The starting design was a 77-residue minibinder with three helices, modelled against an AAA family ATPase from an Anaerolineae bacterium. Its second helix lay along the target helix bearing a run of mostly small side chains, while its third reached a neighbouring patch of hydrophobic and charged residues. Structures and binding changes alike were computed, not measured in the lab.

Target: MKLVVLYGPPAAGKYTIAKAIAENLGYKLFHNHLTVDLLKNVFEFGSPGFFELSQTIRLLIFERATQQNVTGIVFTFVYEKDVDDNFVRKLIKTVTSNGGEIVFIQIDCEKDELLKRVTDESRKAFKKVRSQEGLLATLNTRNITSAIDFVDSYRIENTNLSVQDTVEKALEIIKAD

Starting binder: NELEDEVKEIEKLFKNFGSRSGSFDEAKNDAFAKSFTEQFLAKKGMEFSGNLKDLSLETAKELREAMEDFAEDFYRQ

The predicted pose of the binder on its target:
């Protein structure tokens, strides 16, 4: 199994890019909202243990998918430096110890372009972050734009790229890896 | 009172956002909370005193709703 991890800040276009990659390769798309929506049937969002349970479910799914030789999964992720490192290390161990491969692709985008994109009307239909206040506060106070520095990570800077151009670059990376 | 209850819910939302990956940094949480609140209030033509208890009940409810929507949307990313 190959796990493709697209990571970067909100409004970088990760979901749209991931969907197109998955369709082109015949891979499965795994978005974080799937786990959140599942858990909200039983638990209030942010209740004690909610986020820990969400991470546990994601890791169990990737473990089983690797063991059953699912061809590939595209997973989208907002990485916060230091804060998310333990989850990323567990993700690597889970996939590689079960004989799978993992590819990290950072979608990098300039802050001003992210703030412009976050208000896009199409994001409302997917319940994505649309708050400039929230995104700006996060960008100013938390490190969500760094590459994961303990993996071999590819980088696509997409400030001036179309979604299609970004997808083509990502496909070249995934097919060569 | 009602304002105190809203402020407690707002602080809970900030803490939950700050701890979403299983770790918590109080300084980062405080910086985010201040920045979010300042920007939210600035769009309404208001300045932040530094204390959520100085907000009107109506403004505190609007801030809570705005933060709640953002935190959920962010985590769904």
């Amino acid at each position: 199994m190959k796990l493709v991890v697209l990571y970067g800040p909100p409004a970088a276009g990760k979901y749209t890019i991931a969907k197109a990659i998955a369709e082109n390769l015949g891979y499965k798309l795994f978005h974080n909202h799937l786990t959140v929506d599942l858990l909200k049937n039983v638990f209030e969002f942010g209740s004690p243990g909610f986020f820990e349970l969400s991470q546990t479910i994601r890791l169990l799914i990737f473990e089983r998918a690797t063991q059953q030789n699912v061809t590939g999964i595209v997973f989208t992720f907002v990485y916060e430096k230091d804060v998310d490192d333990n989850f990323v290390r567990k993700l690597i161990k889970t996939v590689t110890s079960n004989g799978g491969e993992i590819v990290f692709i950072q979608i990098d985008c300039e802050k001003d372009e992210l703030l412009k994109r976050v208000t896009d009307e199409s994001r409302k239909a997917f319940k994505k972050v649309r708050s400039q206040e929230g995104l700006l506060a996060t960008l100013n106070t938390r490190n969500i734009t760094s590459a994961i520095d303990f993996v071999d990570s590819y980088r696509i800077e997409n400030t001036n790229l179309s979604v299609q151009d970004t997808v083509e670059k990502a496909l070249e990376i995934i097919k060569a890896d | 009172n009602e304002l105190e209850d809203e402020v407690k819910e707002i602080e809970k939302l900030f803490k939950n956002f700050g701890s979403r990956s299983g770790s918590f940094d109080e300084a980062k949480n405080d910086a985010f909370a201040k920045s979010f609140t300042e920007q939210f209030l600035a769009k309404k033509g208001m300045e932040f005193s530094g204390n959520l208890k100085d907000l009107s009940l109506e403004t505190a409810k609007e801030l809570r709703e705005a933060m709640e929507d953002f935190a959920e949307d962010f985590y769904r990313q």

Each step mutated the best binder so far, called the reference, and was compared with it.

## Step 1: S35N

S35, in the second helix, rested against target A137. Changing it to asparagine was predicted to improve binding. N35 kept that contact and also reached target T141, probably because its slightly longer side chain spanned the gap. This became the reference.

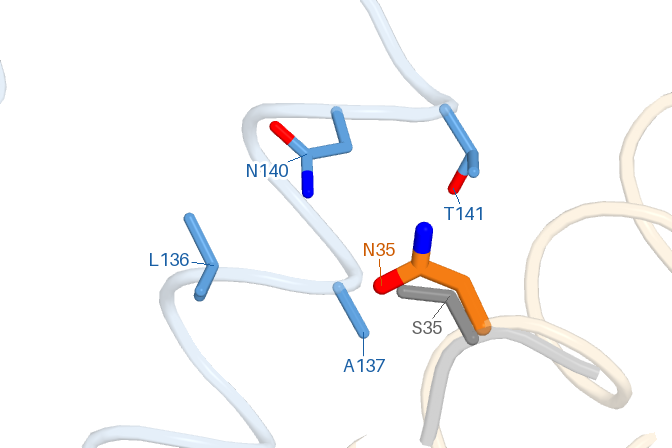
S35N near target A137 and T141, with the old side chain gray, the new one orange and target residues blue. Here and below, any dashes link polar atoms that lie close in one sampled model; the text goes by what most predictions agree on, which may be fewer bonds.

## Step 2: R20E/F36K/F70M

Loop residue R20 touched target F51 and formed a salt bridge with target E80. F36 and F70 flanked target G134 from the second and third helices. The combination was predicted to be very harmful, and the binder could not be placed reliably. Charge repulsion at position 20 or the loss of two aromatic rings could be responsible.

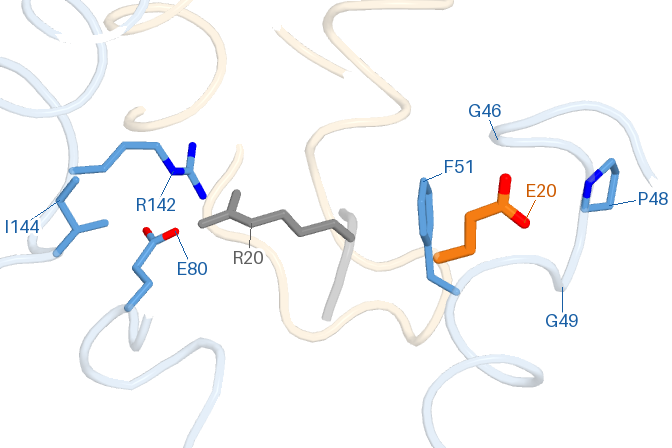
R20E, laid onto the reference pose, near target F51, E80 and R142.

## Step 3: S21N/F70S/Y75V

S21 hydrogen-bonded to target D84, F70 covered target V129 and G134, and Y75 lay against target F45 and F51. These mutations were predicted to destabilize the complex greatly. N21 and S70 found other hydrogen bonds, but V75 no longer reached target F51. The new polar contacts may have been poor compensation for two large rings.

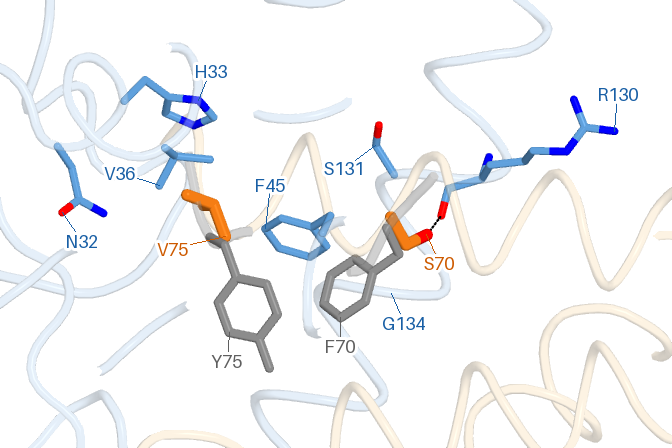
Y75V and F70S with target H33, V36, F45 and R130.

## Step 4: N35R

N35 sat against target A137 and T141. Arginine here was predicted to impair binding severely. It traded target T141 for N140, a modest shift that hardly explained so large a loss. A long, charged side chain may have fitted poorly here.

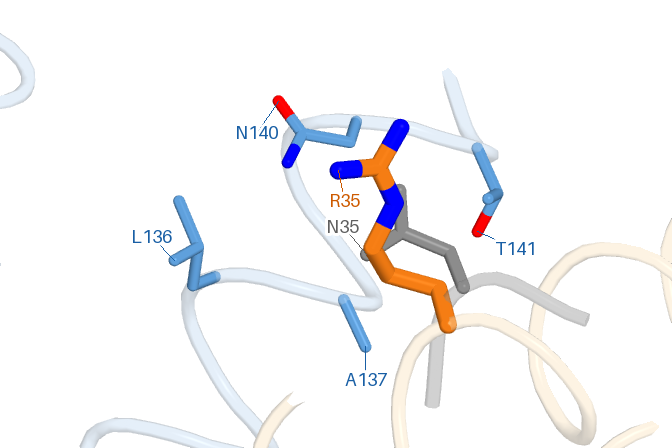
N35R beside target A137, N140 and T141.

## Step 5: S21P/N35L/Y75F

On the target, S21 contacted V83 and D84, N35 touched A137 and T141, and Y75 met F45 and F51. Together the mutations were predicted to be harmless, though no improvement, so the reference stayed. P21 moved to target F51 and E52, L35 touched target A137 and N140, and F75 kept both aromatic partners. The ring at 75 seemed to matter more than its hydroxyl, although gains and losses may have cancelled.

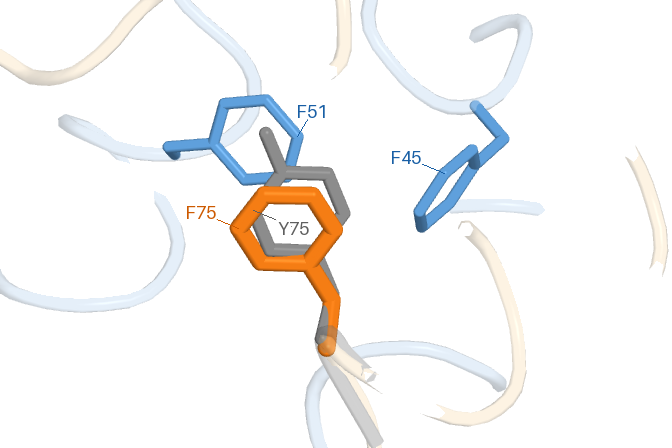
Y75F against target F45 and F51.

## Step 6: F36M/F74N/Q77H

F36 covered target E133, G134 and A137. Near the binder's C-terminus, F74 and Q77 both touched target P10 and V78. The prediction was that this set would be harmful. M36 lost target A137, while N74 and H77 only grazed the surface. Replacing F74 with a small polar residue plausibly left a hydrophobic patch unfilled, but that mutation was not tested alone.

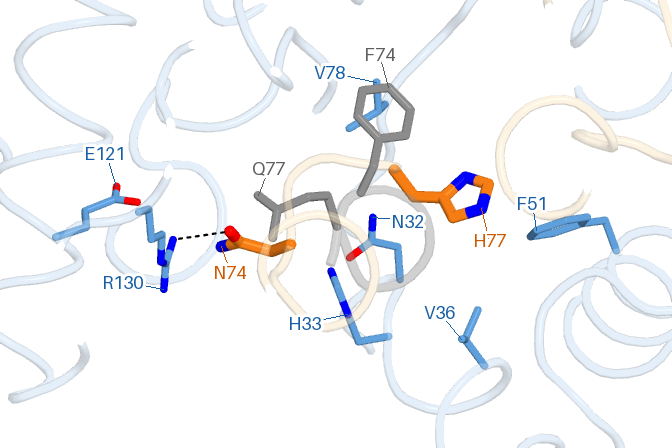
Q77H and F74N near target N32, H33 and V78.

## Step 7: R20L

R20 combined contact with target F51 and a salt bridge to target E80, despite lying near the positive target R142. Leucine was predicted to impair binding. It kept the F51 contact but could not pair with E80, and binder S21 lost its hydrogen bond. The positive charge apparently contributed something that hydrophobic contact could not replace.

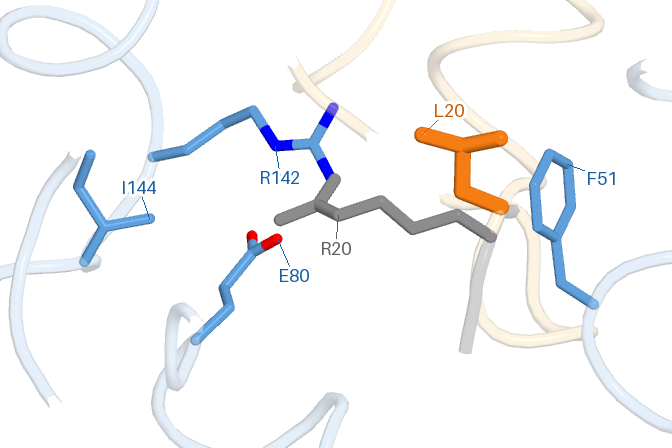
R20L among target F51, E80 and R142.

## Step 8: K43V

K43, in the second helix, formed a salt bridge with target E133. With valine, the complex was predicted to be strongly destabilized. V43 still touched that glutamate without balancing its charge, and binder S21 and E72 lost contacts farther away. The lysine may have helped hold the whole binder in position.

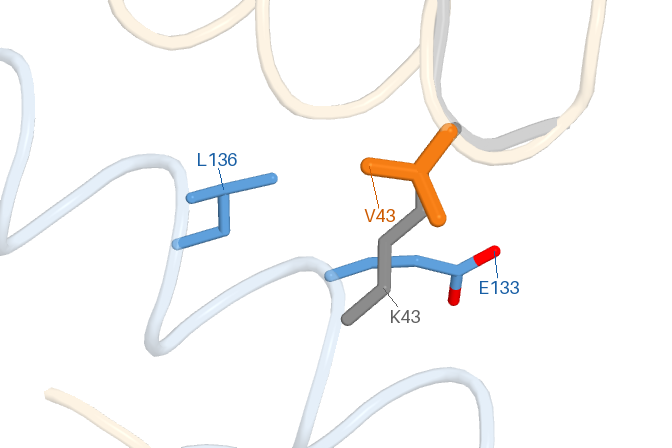
K43V near target E133 and L136, with the old binder laid onto the new pose.

## Step 9: Q39L

Q39 lay against target E133 and L136. Leucine was predicted to be helpful. It kept both contacts and added target A137, suggesting that a nonpolar side chain suited this leucine and alanine surface better than an amide. The new reference carried S35N/Q39L.

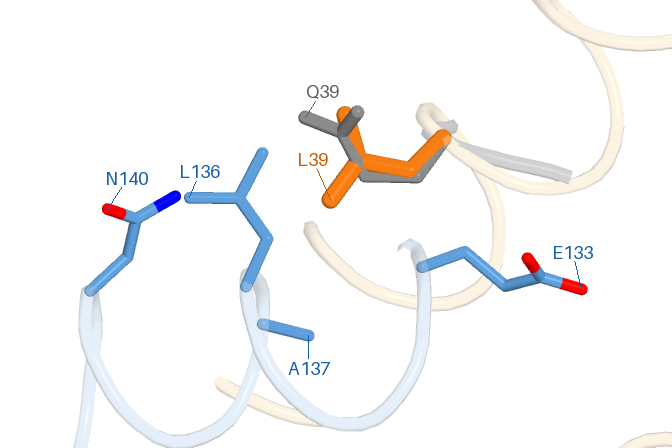
Q39L beside target E133, L136 and A137.

## Step 10: K43Y

K43 still paired with target E133. Tyrosine was predicted to be very harmful, leaving no trustworthy binding arrangement. Like valine, it removed the positive charge, which again pointed to the salt bridge.

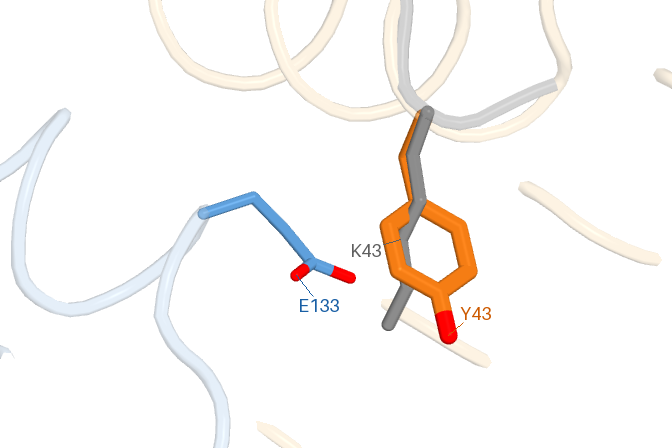
K43Y, laid onto the reference pose, beside target E133.

## Step 11: R76K

R76, at the end of the third helix, touched target H33, V36 and K127 and formed a salt bridge with target D37. Lysine was predicted to destabilize the complex. Of those partners it retained only H33. Keeping the charge was evidently insufficient, perhaps because lysine covered less of the surrounding surface.

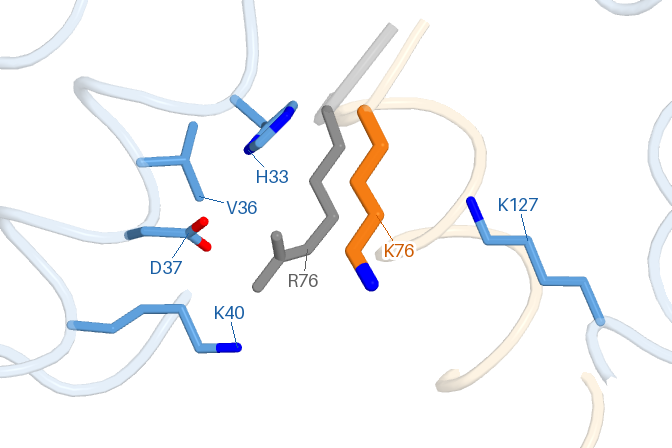
R76K among target H33, V36, D37 and K127.

## Step 12: S21R/K43R/A71V

S21 hydrogen-bonded to target D84, K43 paired with target E133, and A71 brushed target F45. Binding was predicted to be greatly impaired. R21 gained a salt bridge to target D84 and V71 settled against target F45, but R43 left target E133 for V129. Losing that pairing fitted the earlier results at 43, though any of the three mutations could have contributed.

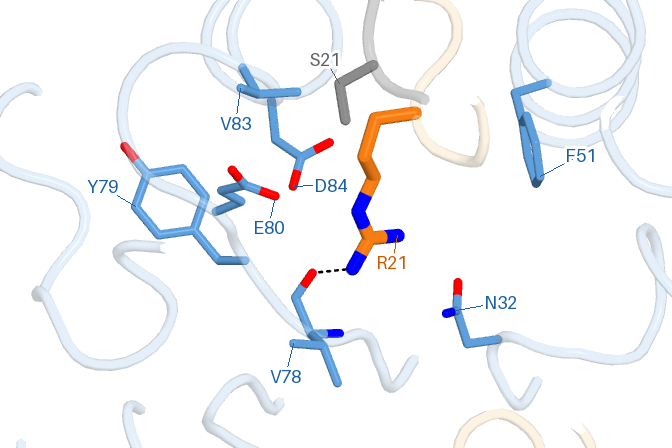
S21R near target V78, V83 and D84.

## Step 13: Q77M

The terminal Q77 touched target P10, V78 and V129. Methionine was predicted to be harmless but brought no gain, and it was not kept. M77 held on to target P10 and reached V118 instead of the other two. The chain end may have been flexible enough to accommodate either residue.

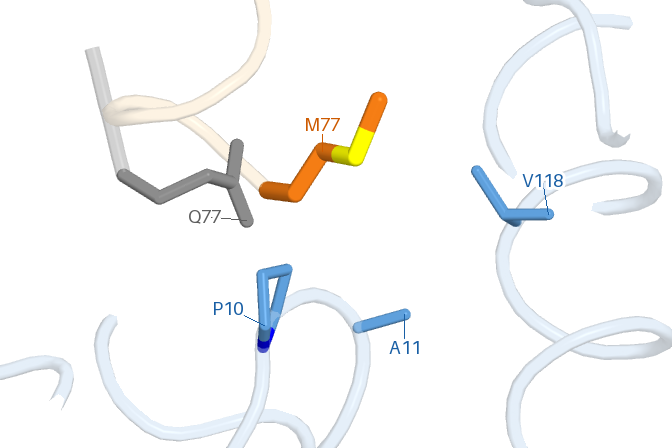
Q77M near target P10 and V118, with the old binder laid onto the new pose.

## Step 14: F32Q/F36W/D73E

On the target, F32 covered A137 and T138, F36 covered E133, G134 and A137, and D73 touched K128 and V129. This trio was predicted to be very harmful. Q32 hydrogen-bonded to target T138 and R142, and E73 added target K127, but neither Q32 nor W36 touched target A137. The two phenylalanines may simply have fitted that helix better.

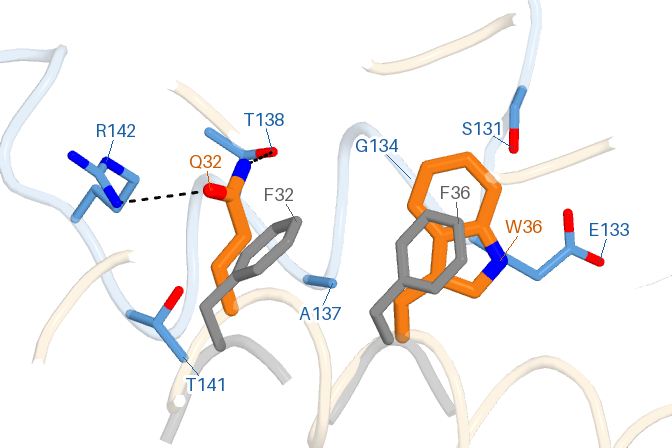
F32Q and F36W along target G134, A137, T138 and R142.

## Step 15: E11L/F40Q/R76L

E11, in the first helix, had no lasting target contact, F40 skimmed target E133, and R76 touched target H33, V36 and K127 while pairing with target D37. The set was predicted to stabilize the complex and became the reference.

L11 stayed clear of the target, while Q40 made fuller contact with target E133. L76 gave up the salt bridge but kept the other three partners, and its backbone hydrogen-bonded to target N32. Set beside R76K, this suggested that covering the surface mattered more than charge, though no single mutation could be credited.

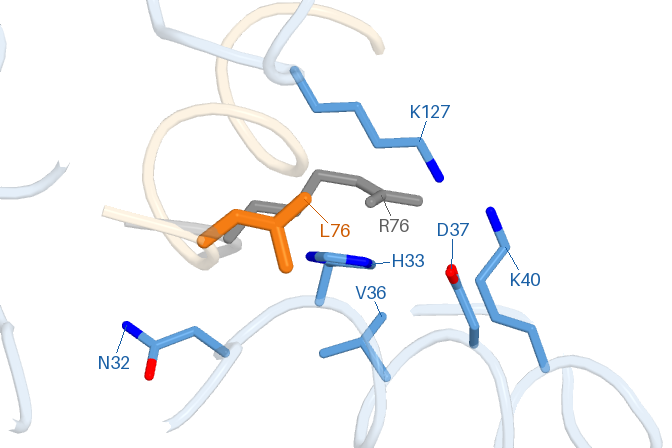
R76L among target N32, H33, V36 and K127.

## What this target wants

The best design carried E11L/S35N/Q39L/F40Q/R76L and was predicted to bind far better than the start.

Final binder: NELEDEVKEILKLFKNFGSRSGSFDEAKNDAFAKNFTELQLAKKGMEFSGNLKDLSLETAKELREAMEDFAEDFYLQ

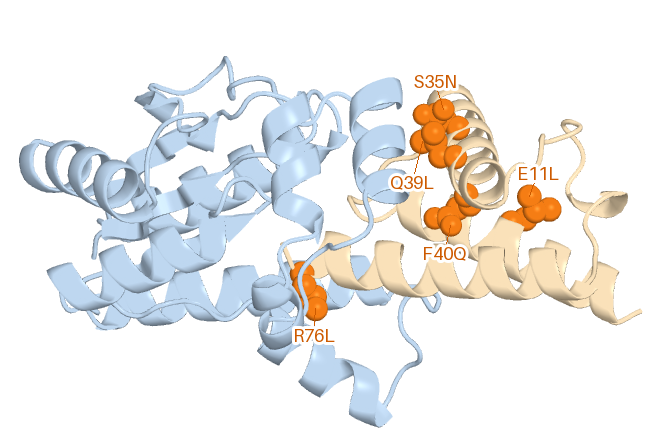
The final complex, with the target pale blue, the binder pale orange and mutated side chains as orange spheres.

Along the target helix from E133 to T141, the predictions favored a binder with asparagine at 35, leucine at 39 and lysine at 43 paired with target E133. In the loop, they favored arginine at 20 facing target E80.

They also favored keeping the binder's aromatic residues, though these were only changed in combinations: F32 and F36 over target A137, F70 by target V129 and G134, F74 against target P10 and V78, and a ring at 75 against target F45 and F51. Leucine at 76 suited target H33 and V36 alongside its companion mutations, and position 77 tolerated methionine.

The predictions argued against replacing K43, putting arginine at 35 or lysine at 76, and trading aromatic contacts for small polar side chains, even when those made new hydrogen bonds.